# Varying a nanobody against ribosomal protein uL22

The target is large ribosomal subunit protein uL22 from Candidatus Gottesmanbacteria.

Target sequence: MDYTATIKYIRTSPRKLRLVADAVRALPIERALGALLHVPQAAARPLADAISSAVANAKAKQADVSGLTFKTLEIGGGPVMKRYREVSRGQAHGYKKRMSHIRVVLTDEHKSETVTKRVT

Starting nanobody, numbered sequentially along the chain: QVKLQESGGGLVQPGESLTLSCAVSVRTFRLFAMGWYRQAPGKQREMVASIFRFGLTYYLDSVKGRFTVSRDNTKNTVKLQMNSLKPEDTAIYYCNAVDLGSRGFPDYWGQGTQVTVSS

The predicted pose of the binder on its target:
């Protein structure tokens, strides 16, 4: 069973989100949330809420969340808002406003070679 | 132990509003993911709204724009403002809490509050 959450149009840049996602992707879900929920960095907040919503979806379907691992933790780039000015030098107020998407997939289908297989 | 107490249900006419409240008896409330579910007679329980620590919210499509979920981390409460109520909103509404600060992410349910929208 896979449990998903998608958050779109996050104001935090994809680069900042990917740095935080990479730091937690290999962790068990409990450790990942423990790290994200207690840190002050703004980039951790949308990741924490995205993972939390996937956990809540799993709980609603009565999944055992202790067995969940990341199948997917992807940061997609959103629209880049850029203003172009061709009028005058030094008066351009162009800046890039990048939005991000987060896609979380949690799975209880990690390695099927469990203790049960050894017993039989 | 974690206790959830819903309040604010009642009988209303179509188009009227209600505010549901859920009081949660913990000191670590801000580490909880909160949700409102409802169950009409003969139907499965369905998620109506959810709210997470940093402000992410989700809504059931049929209530989006009419219902607003909010949380007050100082009063340990979550509220559901229900506007433009319709007869199909009639159900028992349950508060749900998932403790994201505890191992195993235990969840807790209130006993429910009845909302009836009559014709």
């Amino acid at each position: 069973m896979d449990y998903t959450a998608t958050i779109k149009y996050i104001r935090t840049s994809p680069r900042k989100l990917r740095l935080v996602a990479d730091a937690v992707r290999a962790l068990p879900i409990e450790r990942a949330l423990g790290a994200l929920l207690h840190v002050p960095q703004a980039a951790a907040r949308p990741l924490a809420d995205a993972i939390s919503s996937a956990v809540a979806n799993a709980k609603a379907k009565q999944a055992d969340v202790s067995g969940l691992t990341f199948k997917t933790l992807e940061i997609g780039g959103g629209p880049v808002m850029k203003r172009y000015r061709e009028v005058s030098r030094g008066q351009a107020h162009g800046y890039k406003k990048r939005m991000s998407h987060i896609r979380v997939v949690l799975t209880d289908e990690h390695k099927s070679e469990t203790v049960t297989k050894r017993v039989t | 132990q974690v206790k959830l107490q819903e309040s604010g249900g009642g009988l209303v006419q179509p188009g009227e509003s209600l505010t549901l409240s859920c009081a949660v008896s913990v000191r670590t409330f801000r580490l909880f993911a909160m949700g409102w579910y409802r169950q009409a007679p003969g139907k499965q329980r369905e998620m109506v709204a959810s709210i997470f620590r940093f402000g992410l919210t989700y809504y059931l499509d049929s209530v989006k724009g009419r219902f607003t979920v909010s949380r007050d981390n100082t009063k340990n409460t979550v509220k559901l403002q229900m506007n433009s109520l319709k007869p199909e909103d009639t159900a028992i509404y349950y508060c749900n809490a998932v403790d994201l600060g505890s191992r195993g992410f235990p969840d807790y349910w209130g006993q429910g509050t009845q909302v009836t929208v009559s014709s």

All structures and binding changes described here are computed predictions, not measurements.

## 1. What do L56H, L100V and P106I do together?

This mutant ranks far lower than the starting design. Originally, L56 in CDR2 rests against the target's I7 and D49, while in CDR3, L100 meets target S52 and P106 grazes target K59. The mutant has no reliable placement on the target, so its contacts are unknown and no single substitution can be blamed.

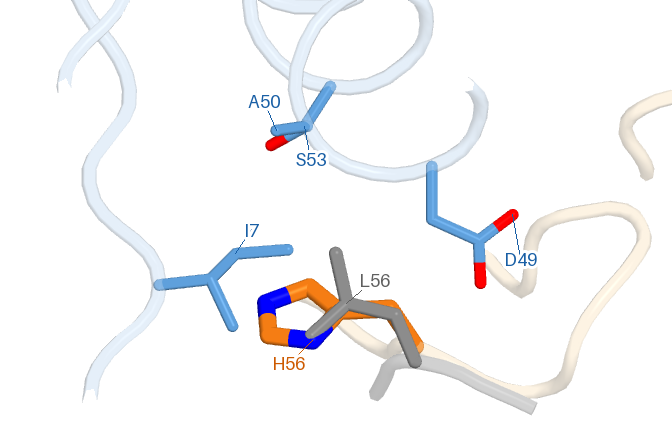
L56H near target I7 and D49, with the old side chain gray, the new one orange and target residues blue. Only one of the repeated predictions is pictured each time, with dashes for its possible hydrogen bonds; the text goes by what most predictions agree on, which may be fewer bonds.

## 2. How do Y58H, L100G and G104N fare?

The ranking holds about level, and the starting design remains the current lead. In CDR2, H58 hydrogen-bonds to target S53, where tyrosine lay against S53 and bonded to target T6's backbone. G100 gives up the contact with target S52, and N104 in CDR3 keeps the backbone hydrogen bond to target E30. Small gains and losses may cancel, but none of these original side chains looks indispensable.

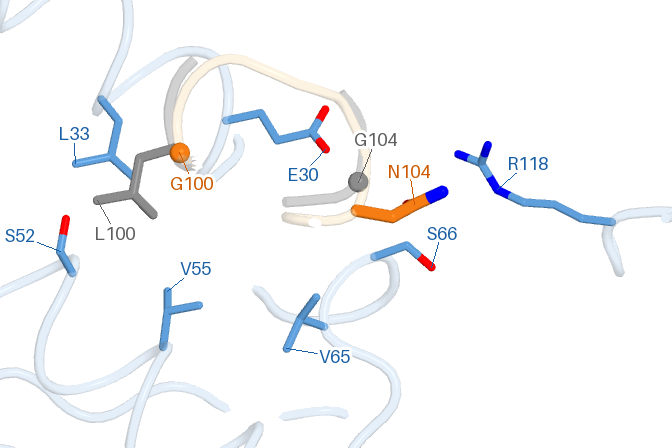
G104N and L100G, with target residues including E30, L33 and S52.

## 3. What happens with F54G, L56V and R103S?

Predicted binding is much weaker. In the current lead, the F54 ring in CDR2 lies against the target's helical R45, A48 and D49, L56 covers target I7, and R103 in CDR3 only brushes target E30. The mutant finds no convincing binding position. Stripping away the ring is a plausible cause, though the substitutions cannot be separated here.

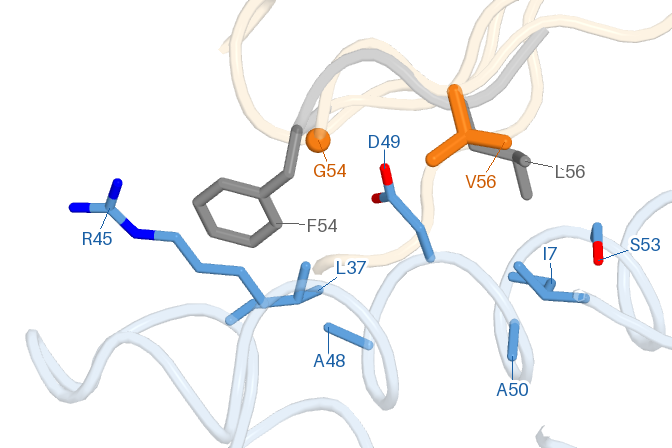
F54G and L56V laid onto the earlier pose, near target I7, R45, A48 and D49.

## 4. What about F54S alone?

It is predicted to be very damaging. The contacts with target R45, A48 and D49 give way to an uncertain binding position, this time through one substitution. Serine is small and polar, and probably cannot cover the alanine and the carbon-rich stem of the arginine as a broad ring does.

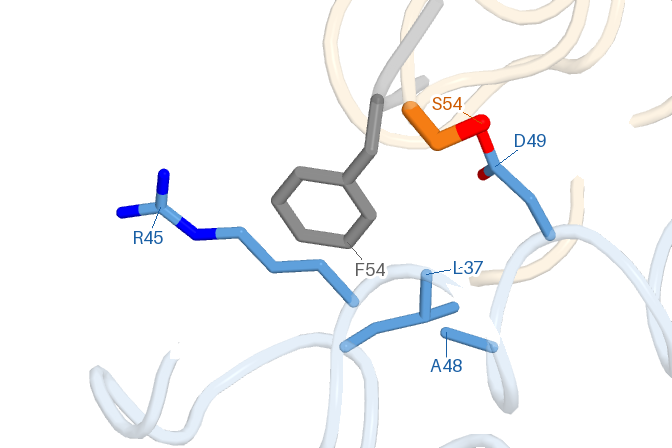
F54S laid onto the earlier pose, beside target L37, R45, A48 and D49.

## 5. How does D107Q affect the interface?

The mutant ranks much worse. D107 in CDR3 forms a salt bridge with target K59, whereas neutral glutamine only skims K59 and A60. The nanobody also shifts, and its R53, G55 and L56 lose their backbone hydrogen bonds to target D49. The charge pair seems to help position the whole binder, including CDR2.

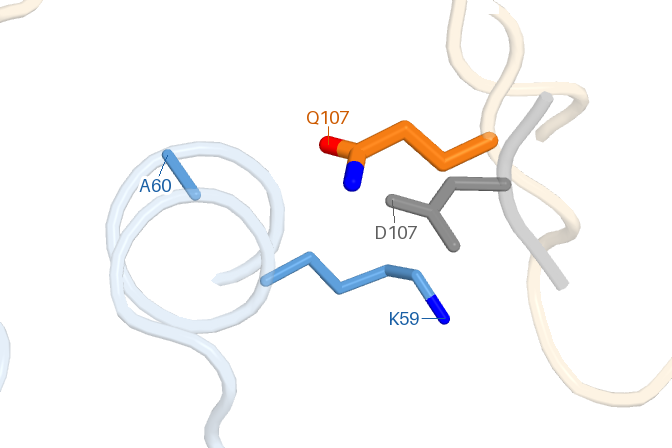
D107Q beside target K59 and A60.

## 6. Where do F54G, Y58S and F105G take the design?

They send it far down the ranking, with no dependable docking position. All three remove aromatic rings: F54 from target R45, A48 and D49, Y58 from target S53, and CDR3's F105 from a largely hydrophobic patch of target I29, E30, L33, V55 and V65. Losing so much nonpolar surface probably matters, but each ring's share is unknown.

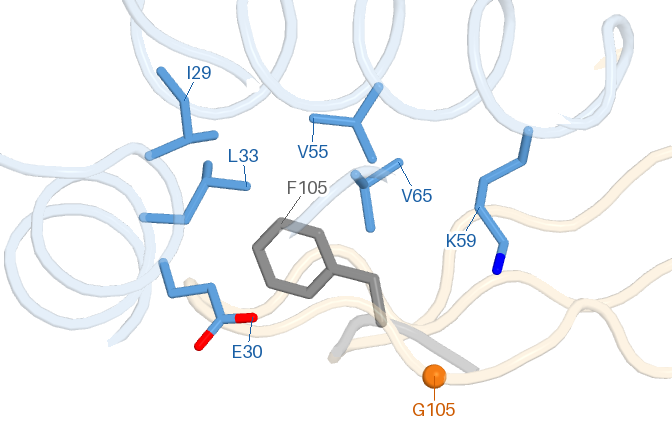
F105G laid onto the earlier pose, among target I29, E30, L33, V55, K59 and V65.

## 7. What follows from P106G?

Predicted binding becomes far weaker. P106 makes only glancing contact with target K59, yet the glycine mutant has no well-defined position on the target. Contacts alone do not explain this. Proline restricts the backbone, so it may hold its neighbours F105 and D107 in place, where glycine would let the loop wander.

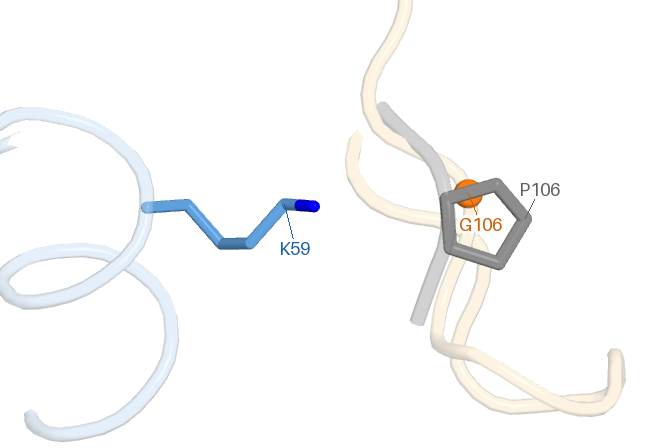
P106G laid onto the earlier pose, next to target K59.

## 8. Does L31I make a difference?

It ranks higher, and this mutant becomes the current lead. L31 in CDR1 leans on target H38, while I31 has no persistent contact with the target, so the contacts do not account for the gain. Isoleucine branches closer to the backbone and might favor a more suitable loop shape.

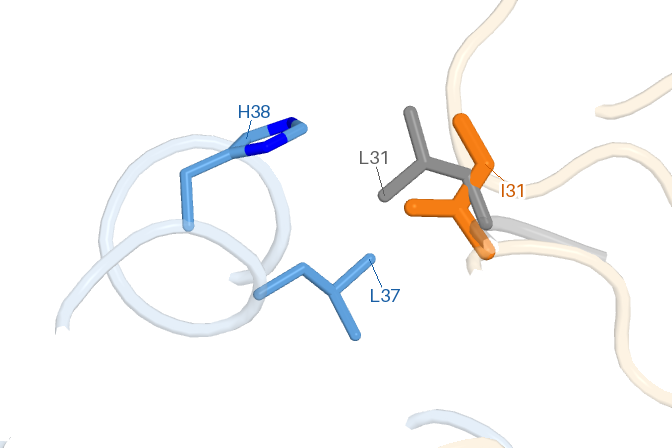
L31I near target L37 and H38.

## 9. What does F54Y do?

The mutant ranks lower than the current lead. Tyrosine keeps the ring's contacts with target R45, A48 and D49, and the binder's F32 and L100 now reach target L33. However, the binder's R53 and Y58 lose their hydrogen bonds to the backbones of target L37 and T6, and its framework residue Y37 leaves target A60. In this setting, the added hydroxyl may unsettle the surrounding fit.

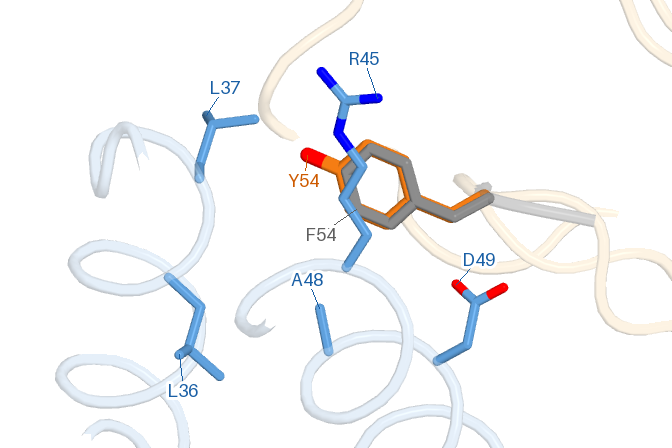
F54Y with target L36, L37, R45, A48 and D49.

## 10. How does V98E play out?

The substitution is predicted to be highly damaging. V98 in CDR3 sits against target K59, and glutamate keeps that contact while adding a salt bridge. Meanwhile, the binder's Y37, R53 and Y58 lose the same contacts as in the previous mutant. Since D107 already pairs with K59, a second acid may crowd the site with negative charge.

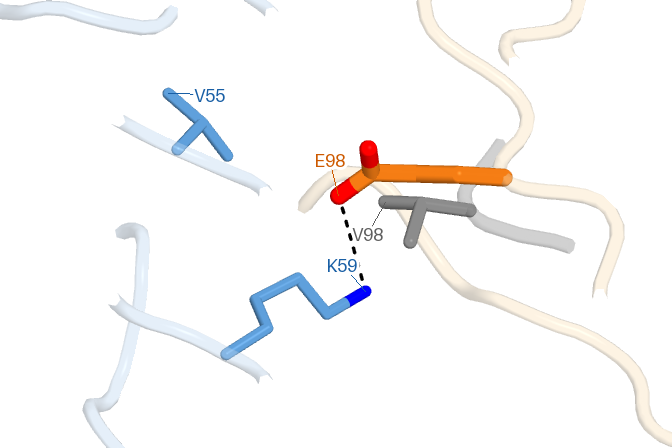
V98E beside target V55 and K59.

## 11. What comes of G55N, L56I and P106E?

Together they rank far worse. In CDR2, N55 and I56 preserve the backbone hydrogen bonds to target D49, and I56 still meets target I7. Like proline, E106 hardly reaches target K59. Even so, the nanobody moves and its R53 loses the bond to target L37. Replacing both a glycine and a proline may distort the loops, though no individual cause is established.

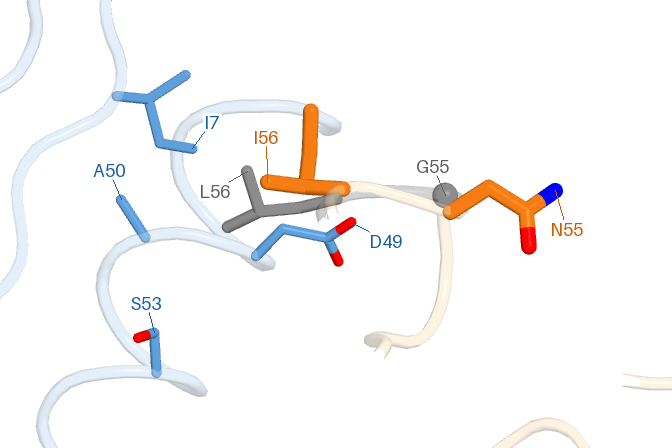
L56I and G55N near target I7, D49, A50 and S53.

## 12. What is the effect of R53L?

Predicted binding is weaker. At this CDR2 position, leucine still touches target L37 and keeps the backbone bond to target D49, but it cannot supply arginine's hydrogen bond to the L37 backbone. The binder's Y37 also leaves target A60, and its Y58 loses the bond to target T6. Those combined losses may explain the drop in this setting.

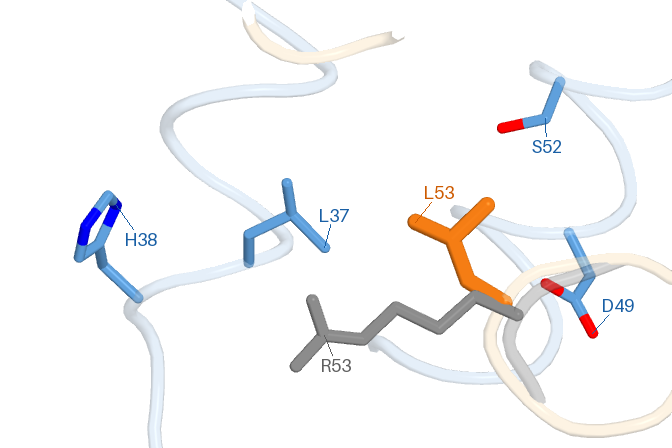
R53L with target L37, H38, D49 and S52.

## 13. How does F52I compare?

It ranks far below the current lead. F52 in CDR2 spans the target helix at D49, S52, S53 and A56, and with isoleucine no trustworthy complex emerges. These short target side chains probably offer a shallow surface that a flat ring covers better than a branched aliphatic group.

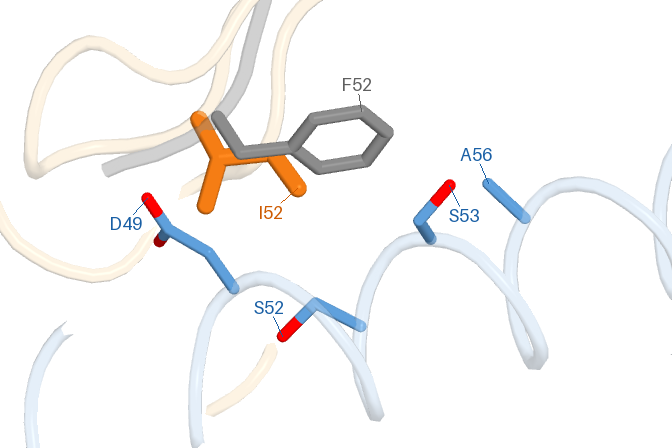
F52I facing target D49, S52, S53 and A56.

## 14. And F54I?

This mutant also ranks much lower. Where phenylalanine covers target R45, A48 and D49, isoleucine leaves the nanobody without a settled position. Hydrophobicity alone appears insufficient. Both serine and isoleucine do far worse here than tyrosine, which points to the size and flatness of the ring.

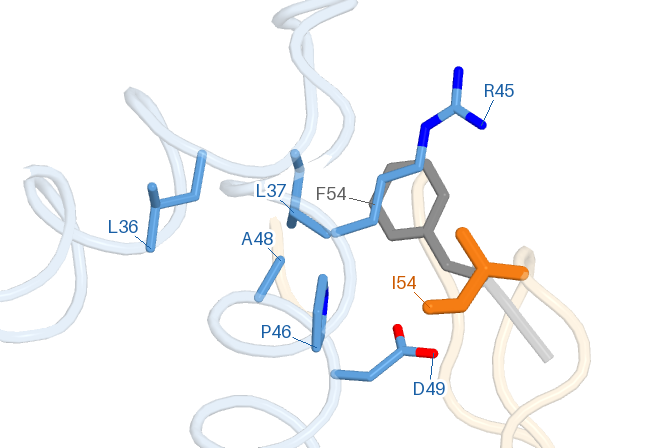
F54I laid onto the earlier pose, near target L37, R45, A48 and D49.

## 15. What does Y58V change?

It is predicted to be advantageous, and it joins L31I in the current lead. Tyrosine's bond to the target T6 backbone and its contact with target S53 are replaced by faint contacts with I7 and S53. The binder's F105 also loses touch with target I29. The contacts do not explain the improvement, though valine's preference for beta strands might help the nanobody's local structure.

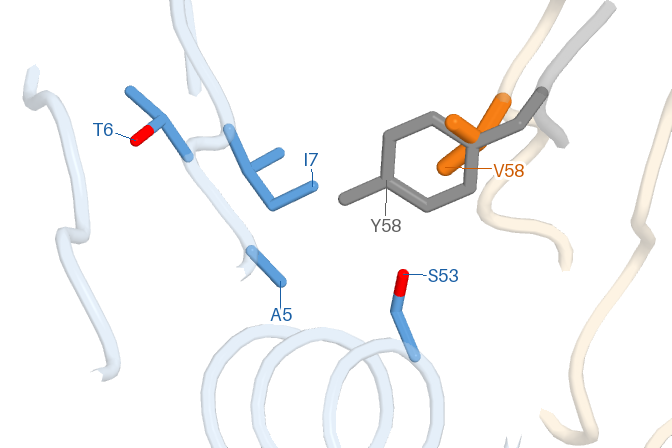
Y58V near target A5, T6, I7 and S53.

## 16. What does F54G do by itself?

Predicted binding is far weaker than for the current lead. Without the ring that lay on target R45, A48 and D49, the binding position is again unresolved. F54G previously appeared only alongside other substitutions, and here it is enough alone to cause a large drop, probably by leaving that patch uncovered.

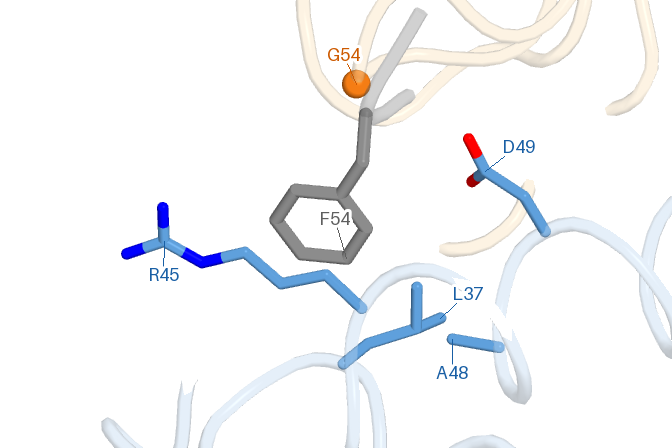
F54G laid onto the earlier pose, beside target L37, R45, A48 and D49.

## 17. How does V98E behave with V58 in place?

It ranks worse, though the drop is smaller than before. Glutamate again adds a salt bridge to valine's contact with target K59, while the binder's Y37 loses target A60 and its R53 loses the bond to target L37. In both backgrounds, the extra charge pair apparently fails to repay the disturbance.

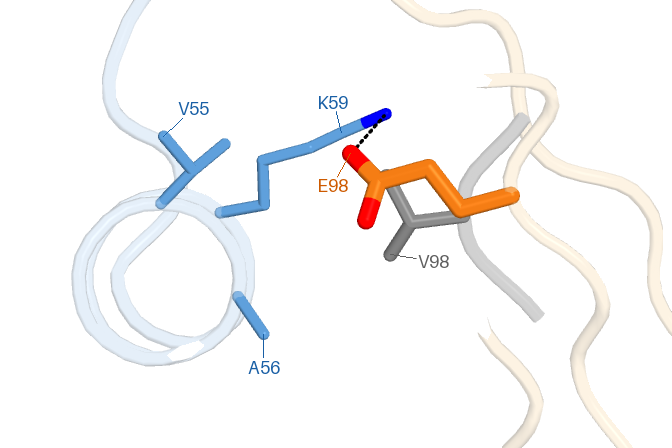
V98E with target V55, A56 and K59.

## 18. What do A33N, R53I and F54Y do together?

The combination ranks higher and becomes the current lead. In CDR1, N33 hydrogen-bonds to target S52, where alanine had no lasting contact. I53 gives up arginine's contacts with target L37, and Y54 now reaches L37 as well as R45, A48 and D49. Both keep their backbone bonds to D49, while the binder's Y37 and F105 lose target A60 and V55, respectively.

F54Y ranked lower alone, so context seems to matter. The new bond may help, or I53 may make room for the ring, but no mutant isolates either effect.

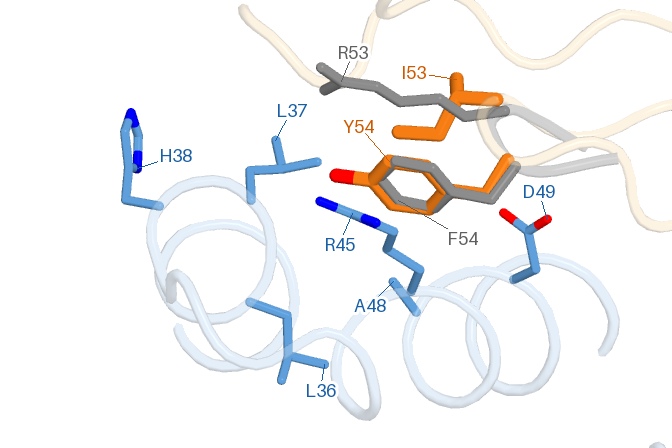
F54Y and R53I among target L36, L37, H38, R45, A48 and D49.

## What does uL22 want from a binder?

The best design carries L31I, A33N, R53I, F54Y and Y58V. It ranks far higher than the start, and its interface is predicted with confidence.

Final sequence: QVKLQESGGGLVQPGESLTLSCAVSVRTFRIFNMGWYRQAPGKQREMVASIFIYGLTVYLDSVKGRFTVSRDNTKNTVKLQMNSLKPEDTAIYYCNAVDLGSRGFPDYWGQGTQVTVSS

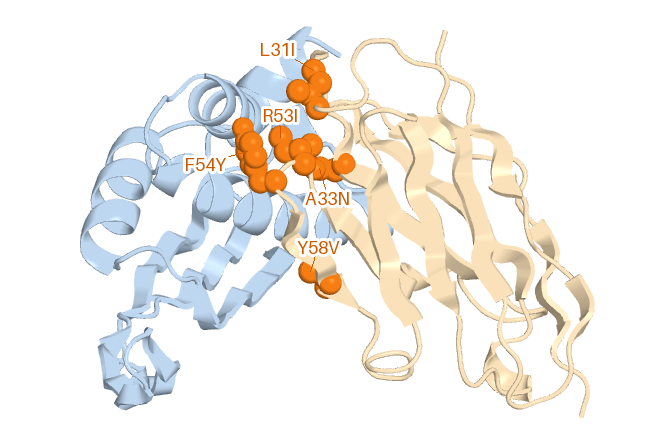
The whole final complex, with the target pale blue, the binder pale orange and side chains that differ from the start as orange spheres.

The predictions favor a CDR2 whose backbone at positions 53 to 56 hydrogen-bonds to target D49, with aromatic rings at 52 and 54 lying on the target helix. Position 52 prefers phenylalanine to isoleucine, and 54 takes phenylalanine or, in suitable company, tyrosine. The best design also keeps G55 and L56, and its N33 offers target S52 a polar partner. Isoleucine at 31 and valine at 58 are favored despite making little contact.

In CDR3, they favor an acid at 107 to pair with target K59, an uncharged valine at 98 and proline at 106. F105 covers target E30, L33 and V65, although it was never changed alone.

The changes to avoid, by these predictions, are removing the ring at 52 or 54, neutralizing D107, loosening position 106 with glycine and adding a second acid at 98.